User: The target is ribosome-binding factor A from Heliobacterium modesticaldum.

Target sequence: MAGHRMARMAEEIKRELARLLRDEMKDPRLGFVSITAVEVSGDGRHAKVYVSVMGDESARDNSQAALKQATGFLRTELSKSLRVRYVPELVFLSDLSIERGTRIARLLTEMENHDDAEAPR

Starting minibinder: SKLERLLRMRREAEEFFERKLREILEAEDESDEAKKRALKLLPDHHEQISGQAAKKIKDAREERRRRQ

Predicted complex (target, then binder):
Amino acid sequence: MAGHRMARMAEEIKRELARLLRDEMKDPRLGFVSITAVEVSGDGRHAKVYVSVMGDESARDNSQAALKQATGFLRTELSKSLRVRYVPELVFLSDLSIERGTRIARLLTEMENHDDAEAPR
Amino acid sequence: SKLERLLRMRREAEEFFERKLREILEAEDESDEAKKRALKLLPDHHEQISGQAAKKIKDAREERRRRQ
């Protein structure tokens, strides 16, 4: 009974955050960012928001900085949409699942060979 | 220009989606659970990014029109 409500809330937060990132974020440092999952803590005080950022490492750093700076704005917008008494604090975490599935697995194998090969220099 | 950069980024995102989808569908030795997870996530990722690109391009065109 309570588990269905928390899962539904996480789903609503994901949908609303995806719309806010598309329609309301104007920070030029924010690149292309997708939300892969939202997990709300048991006490409802925190929401882990997993994000995938397209681009190189610099694009990832800039987007993470923009998201971190925008957490207050995003919470305020969520409070308008969700009709809840308390909006969880947002924590943005990197999700590398897609990158690890194919291309990163090959790169990690190449790095392991170099690290184990006792590079002299 | 900003608009040309945004159009290029949109094209790169489309090519990334097509390439990843092909890699997942052609991976015969990959685990079935990993394939199912990736096939579930990748279309949603693509829709979110495509929507963001379309919005940014629309805004950039409107901004350029105002600055004439």
């Amino acid at each position: 009974m309570a588990g269905h409500r928390m899962a539904r809330m996480a789903e609503e937060i994901k949908r609303e955050l995806a719309r806010l990132l598309r329609d309301e974020m104007k920070d030029p440092r924010l690149g292309f960012v997708s939300i892969t999952a939202v997990e709300v803590s048991g006490d409802g005080r925190h929401a882990k928001v997993y994000v995938s950022v397209m681009g190189d490492e610099s694009a990832r750093d800039n987007s993470q900085a923009a998201l971190k700076q925008a957490t207050g704005f995003l919470r305020t917008e969520l409070s308008k949409s969700l009709r809840v008494r308390y909006v969880p604090e947002l924590v943005f975490l990197s999700d590398l699942s897609i990158e690890r599935g194919t291309r990163i697995a090959r790169l990690l194998t190449e790095m392991e060979n170099h690290d184990d090969a006792e590079a002299p220099r | 220009s900003k608009l040309e950069r945004l159009l290029r980024m949109r094209r790169e995102a489309e090519e990334f989606f097509e390439r990843k989808l092909r890699e997942i569908l052609e991976a015969e030795d990959e685990s079935d659970e990993a394939k199912k997870r990736a096939l579930k996530l990748l279309p949603d990722h693509h829709e979110q990014i495509s929507g963001q690109a379309a919005k940014k391009i629309k805004d950039a065109r409107e901004e350029r029109r105002r600055r004439q």

Advisor: All structures here are computed, and so is every judgment of whether binding rises, falls or holds.

User: What does changing binder lysine 56 to arginine do?

Advisor: Predicted binding is improved. Lys56, on the binder's second helix, lies against target Phe32. Arginine keeps that contact and adds hydrogen bonds to the backbone of target Leu30 and Gly31, so its branched tip probably anchors this loop. This variant becomes the parent sequence.

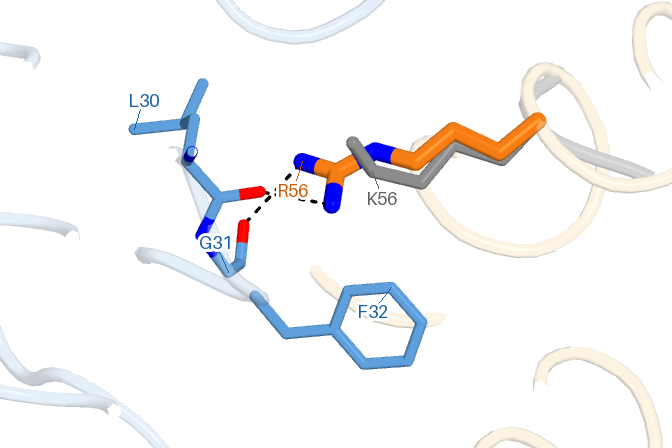
Lysine 56 to arginine beside target Leu30, Gly31 and Phe32, with the old side chain gray, the new orange and the target blue. The close-ups each come from a single predicted structure, whose polar contacts are dashed; the text goes by what most predictions agree on, which may be fewer bonds.

User: And leucine 41 to glutamate with isoleucine 49 to leucine?

Advisor: Computed binding goes down, so the parent sequence stays. Leu41 grazes target Thr36, Ser97 and Ile98, while glutamate makes no lasting contact. Leu49 meets target Phe32, Val33 and Ser34 just as isoleucine does. Either the new charge or the altered shape could be responsible.

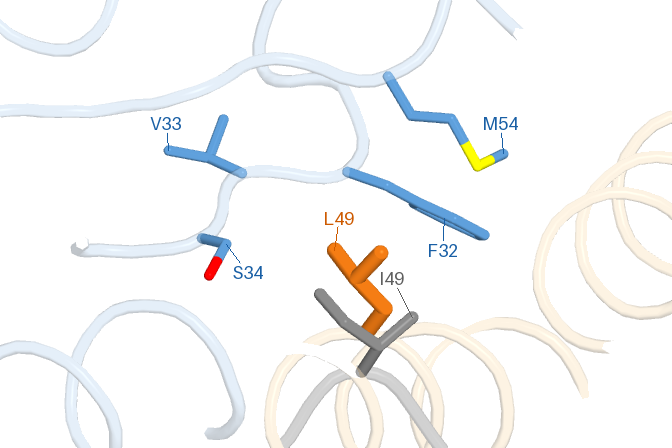
Isoleucine 49 to leucine near target Phe32, Val33 and Ser34, with the old binder superimposed on the new pose.

User: Glutamine 48 to leucine with alanine 53 to isoleucine?

Advisor: Predicted binding is much weaker, with no reliable placement of the binder, and both are discarded. In the parent sequence, Ala53 touches target Phe32, while Gln48 rests on target Ser34 and hydrogen-bonds to the Ile35 backbone. Leucine cannot make that bond, though this round cannot separate the substitutions.

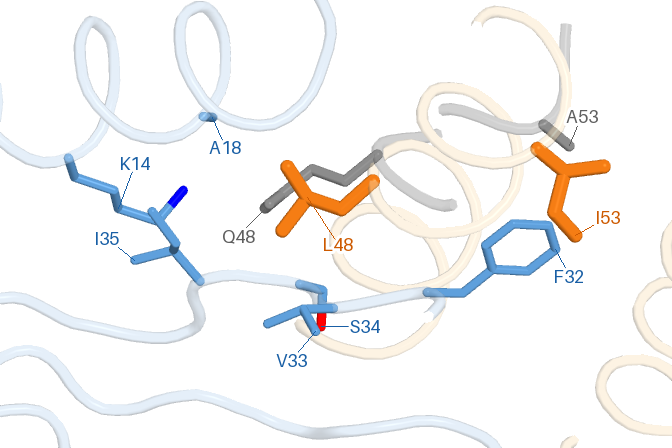
Glutamine 48 to leucine and alanine 53 to isoleucine, overlaid on the parent pose near target Phe32, Ser34 and Ile35.

User: What about glutamate 23 to aspartate with aspartate 44 to leucine?

Advisor: Predicted binding is reduced, and neither is kept. Asp23, on the first helix, settles against target Thr102, which glutamate only brushes. Leu44 gives up the salt bridge to target Lys14, the likelier cost, and binder Ile49 also loses target Val33 and Ser34.

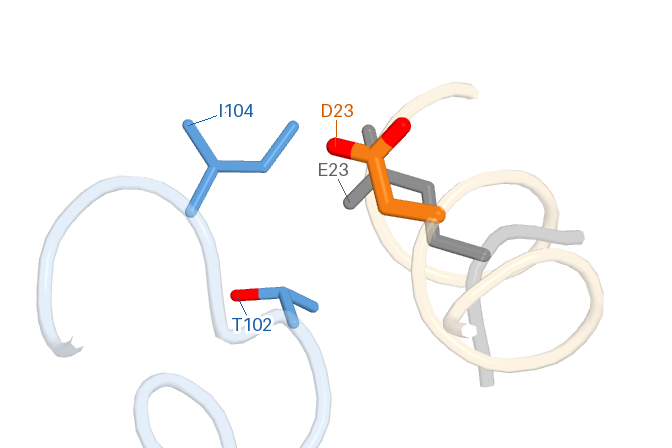
Glutamate 23 to aspartate near target Thr102 and Ile104.

User: Glutamate 23 to methionine with glutamine 48 to arginine?

Advisor: Computed binding drops sharply, leaving no trustworthy pose, so both are dropped. Glu23 is peripheral, which points toward Gln48. Arginine can donate hydrogen bonds, but may be too long to fit against the target strand at Ser34 and Ile35.

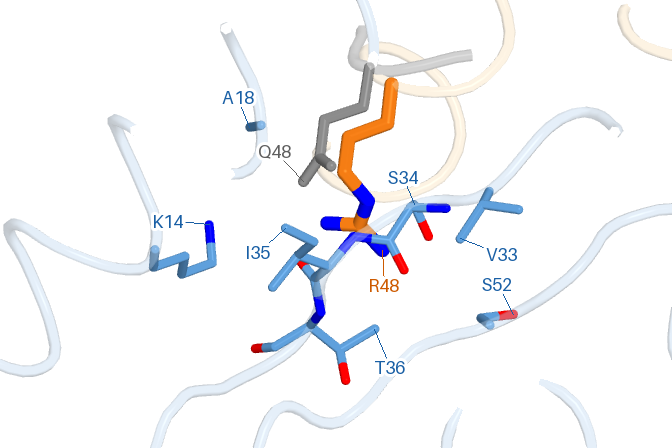
Glutamine 48 to arginine, overlaid on the parent pose near target Lys14, Ser34 and Ile35.

User: Methionine 9 to glutamine with alanine 53 to isoleucine?

Advisor: Predicted binding is stronger, giving a new parent sequence. Both positions touch target Phe32 before and after, and binder Gln52 now joins them, while Leu41 gains target Ile98. Isoleucine may cover the aromatic ring better than alanine, though neither substitution is isolated. Its acceptance here suggests that Leu48 caused the earlier collapse.

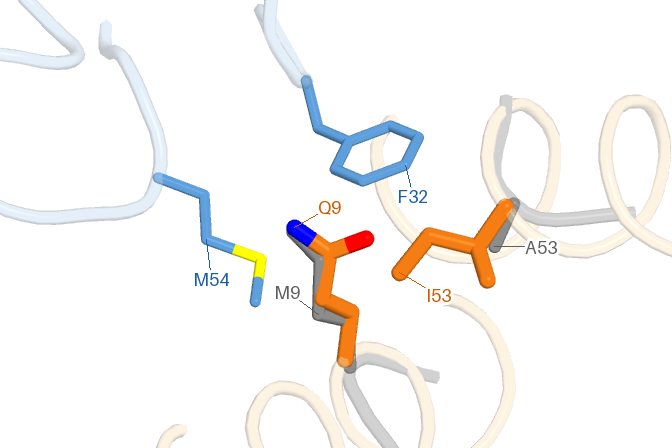
Methionine 9 to glutamine and alanine 53 to isoleucine near target Phe32 and Met54.

User: Glutamine 9 to isoleucine with leucine 42 to valine?

Advisor: Predicted binding is greatly reduced, and the pair is set aside. Ile9 still meets target Phe32, but the shorter Val42 loses leucine's contact with target Ile98. The binder shifts, with Leu41 leaving target Thr36 and Ile24 reaching target Ile104. Either substitution could drive that movement.

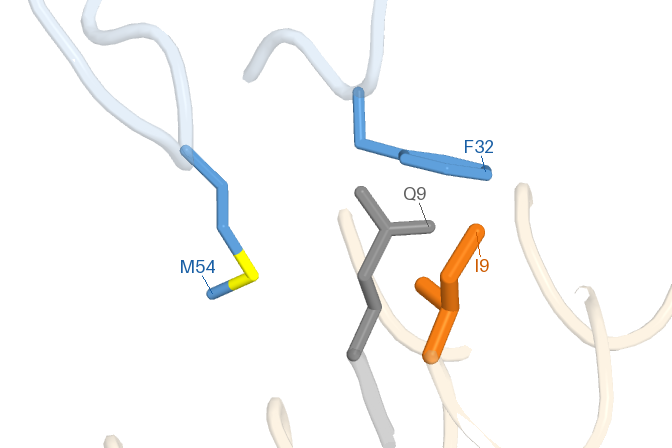
Glutamine 9 to isoleucine near target Phe32 and Met54.

User: Lysine 20 to asparagine with isoleucine 49 to valine?

Advisor: Predicted binding is essentially unchanged, so the parent sequence stands. Asn20 still touches target Thr102, losing lysine's hydrogen bond there but also its proximity to the like-charged target Arg106. Val49 keeps target Phe32 and lets go of Val33, Ser34 and Met54. Relief from repulsion might offset these losses.

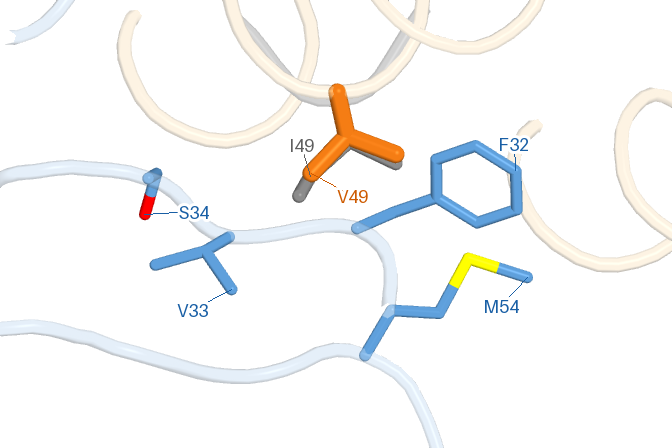
Isoleucine 49 to valine near target Phe32, Val33, Ser34 and Met54.

User: Glutamate 15 to tryptophan with glutamine 48 to phenylalanine?

Advisor: Computed binding falls steeply, no dependable pose emerges, and neither is retained. Glu15 has no steady partner on the target, whereas Phe48 removes the hydrogen bond to target Ile35. Leucine, arginine and phenylalanine at 48 all accompany large losses, suggesting that glutamine's size and amide both matter.

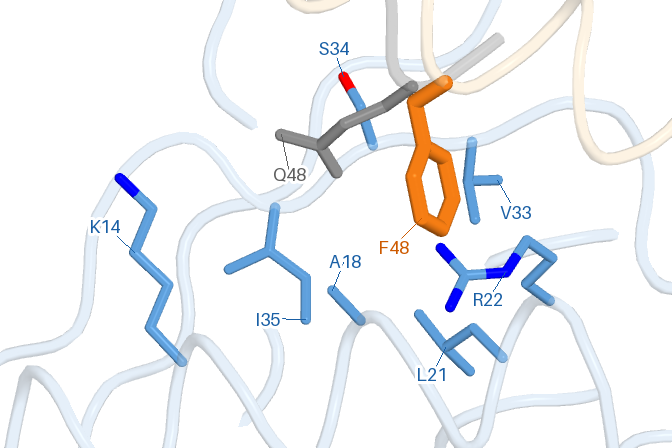
Glutamate's partner substitution, glutamine 48 to phenylalanine, near target Ala18, Ser34 and Ile35.

User: Glutamine 52 to arginine with arginine 56 to isoleucine?

Advisor: Predicted binding is far weaker, with the binder's position uncertain, so the parent sequence remains. Gln52 lies against target Arg22 and Phe32 and hydrogen-bonds to the Val33 backbone; arginine would bring positive charge beside Arg22. Ile56 cannot supply the hydrogen bonds to target Leu30 and Gly31. Either could be costly.

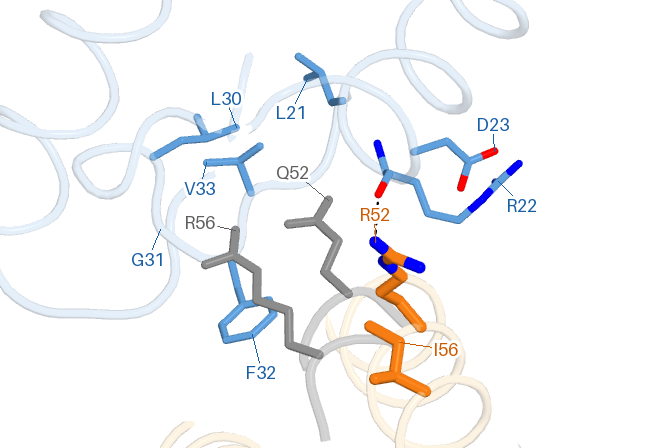
Glutamine 52 to arginine and arginine 56 to isoleucine near target Arg22, Leu30, Gly31, Phe32 and Val33.

User: Leucine 41 to phenylalanine with isoleucine 53 to valine?

Advisor: Computed binding goes down, and both are left behind. Phe41 trades target Thr36 and Ile98 for Leu108 as the binder moves, and Arg37 reaches target Thr109. Val53 still touches target Phe32. The ring may be too bulky for leucine's place, although the smaller valine could contribute.

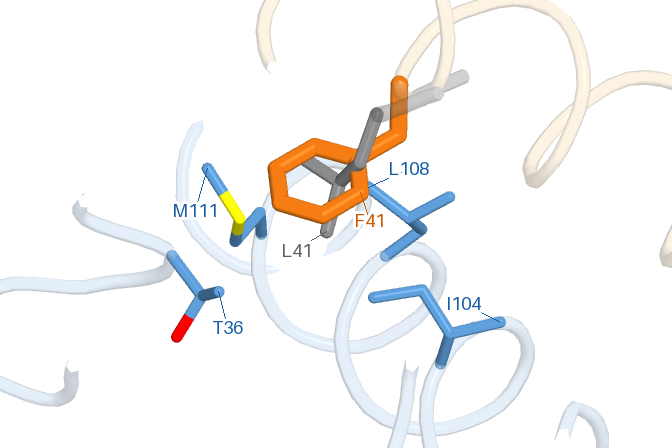
Leucine 41 to phenylalanine near target Thr36 and Leu108, with the old binder superimposed on the new pose.

User: Alanine 27 to glycine?

Advisor: Predicted binding holds about level, and the parent sequence keeps alanine. Neither residue in this binder loop engages the target, which probably explains the tolerance.

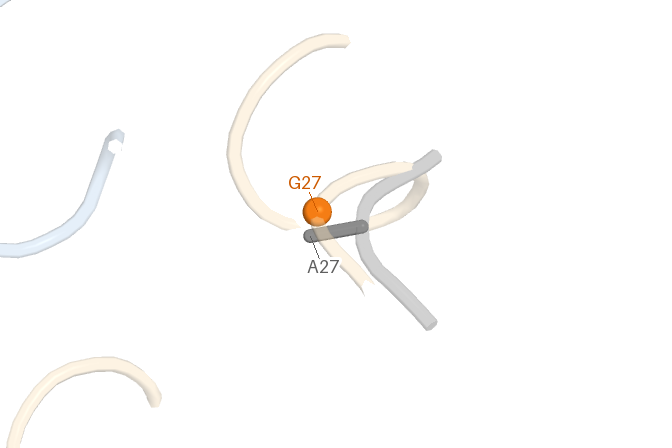
Alanine 27 to glycine, with no target residue close enough to draw.

User: Glutamate 14 to glutamine with proline 43 to tyrosine?

Advisor: Predicted binding is improved, and this becomes the parent sequence. Neither binder position holds a target contact before or after, so direct contacts don't explain it. The pose shifts: binder Lys20 gains a hydrogen bond to the target Glu99 backbone, and Leu41 leaves target Thr36. Removing proline may steady the second helix, but the substitutions are not tested apart.

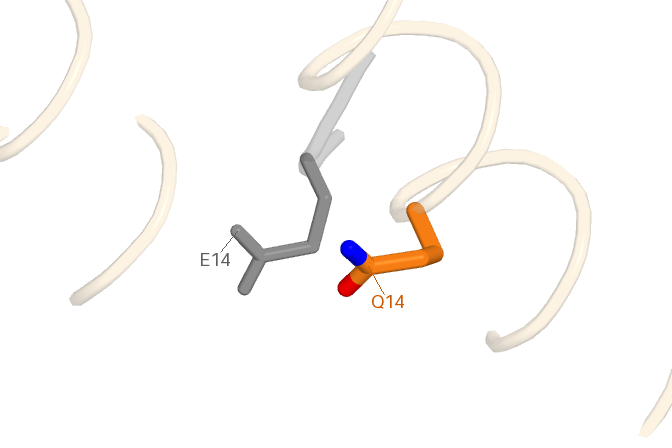
Glutamate 14 to glutamine, with no target residue close enough to draw.

User: Glutamate 30 to alanine?

Advisor: Computed binding stays about the same, and the substitution is not adopted. Glu30, in the binder's loop, has no stable target contact, and alanine merely skims target Ala105, apparently too lightly to matter.

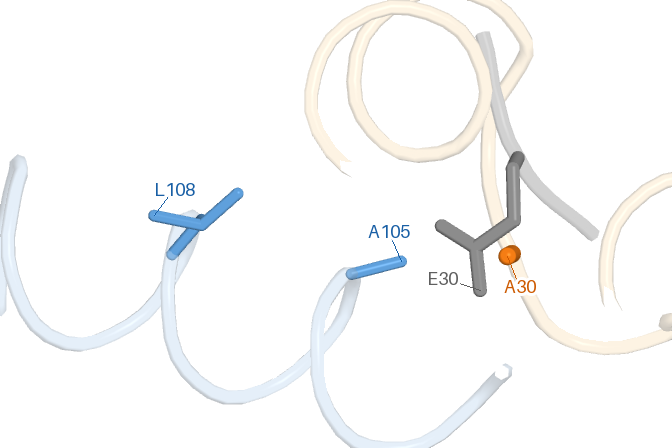
Glutamate 30 to alanine near target Ala105 and Leu108.

User: Serine 50 to alanine with arginine 64 to glutamate?

Advisor: Predicted binding is effectively unchanged, as is the parent sequence. Both sit on the second helix without engaging the target in either form, which likely explains why even a charge reversal is tolerated.

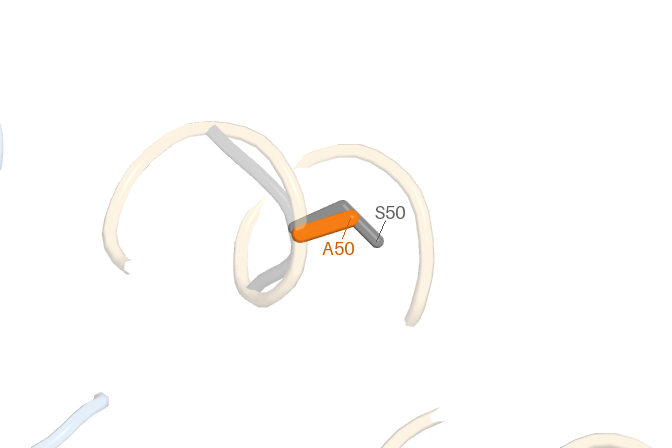
Serine 50 to alanine, with no target residue close enough to draw.

User: Isoleucine 49 to threonine?

Advisor: Predicted binding is weaker, so isoleucine stays. Threonine keeps target Phe32 but loses Val33, Ser34 and Met54, though binder Ile53 picks up Met54. The similarly sized valine loses the same contacts and is tolerated alongside Asn20, so the likely problem is a polar hydroxyl in a largely nonpolar patch.

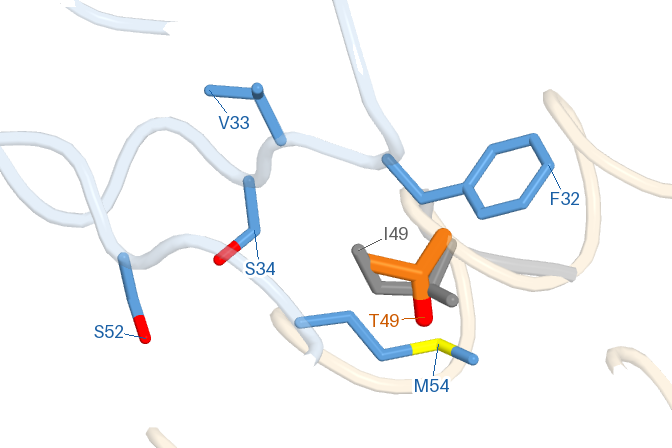
Isoleucine 49 to threonine near target Phe32, Val33, Ser34 and Met54.

User: Which design is best overall, and what does this target want?

Advisor: The best carries Gln9, Gln14, Tyr43, Ile53 and Arg56, and its predicted binding is much stronger than the starting design's.

Final sequence: SKLERLLRQRREAQEFFERKLREILEAEDESDEAKKRALKLLYDHHEQISGQIAKRIKDAREERRRRQ

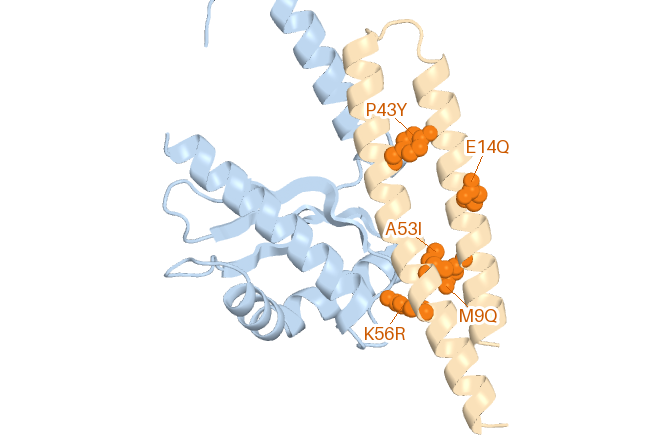
The final complex, with the target pale blue, the binder pale orange and side chains that differ from the start as orange spheres.

The predictions favor a second helix that hydrogen-bonds to the target's exposed backbone: Gln48 to Ile35, Gln52 to Val33, and Arg56 to Leu30 and Gly31. They also favor surrounding target Phe32 with nonpolar Ile49 and Ile53, supported by Gln9. Acidic Asp44 pairs with target Lys14, while His45 hydrogen-bonds to target Ser34, though it is never varied. On the first helix, Phe16 and Lys20 meet the target around Ile98 and Glu99.

The predictions disfavor a polar residue at 49 and, on the evidence of paired substitutions, replacing Gln48, losing Gln52 and Arg56 together, removing the charge at 44, shortening Leu42, or putting glutamate or phenylalanine at 41. Binder positions 27, 30, 50 and 64 appear more forgiving.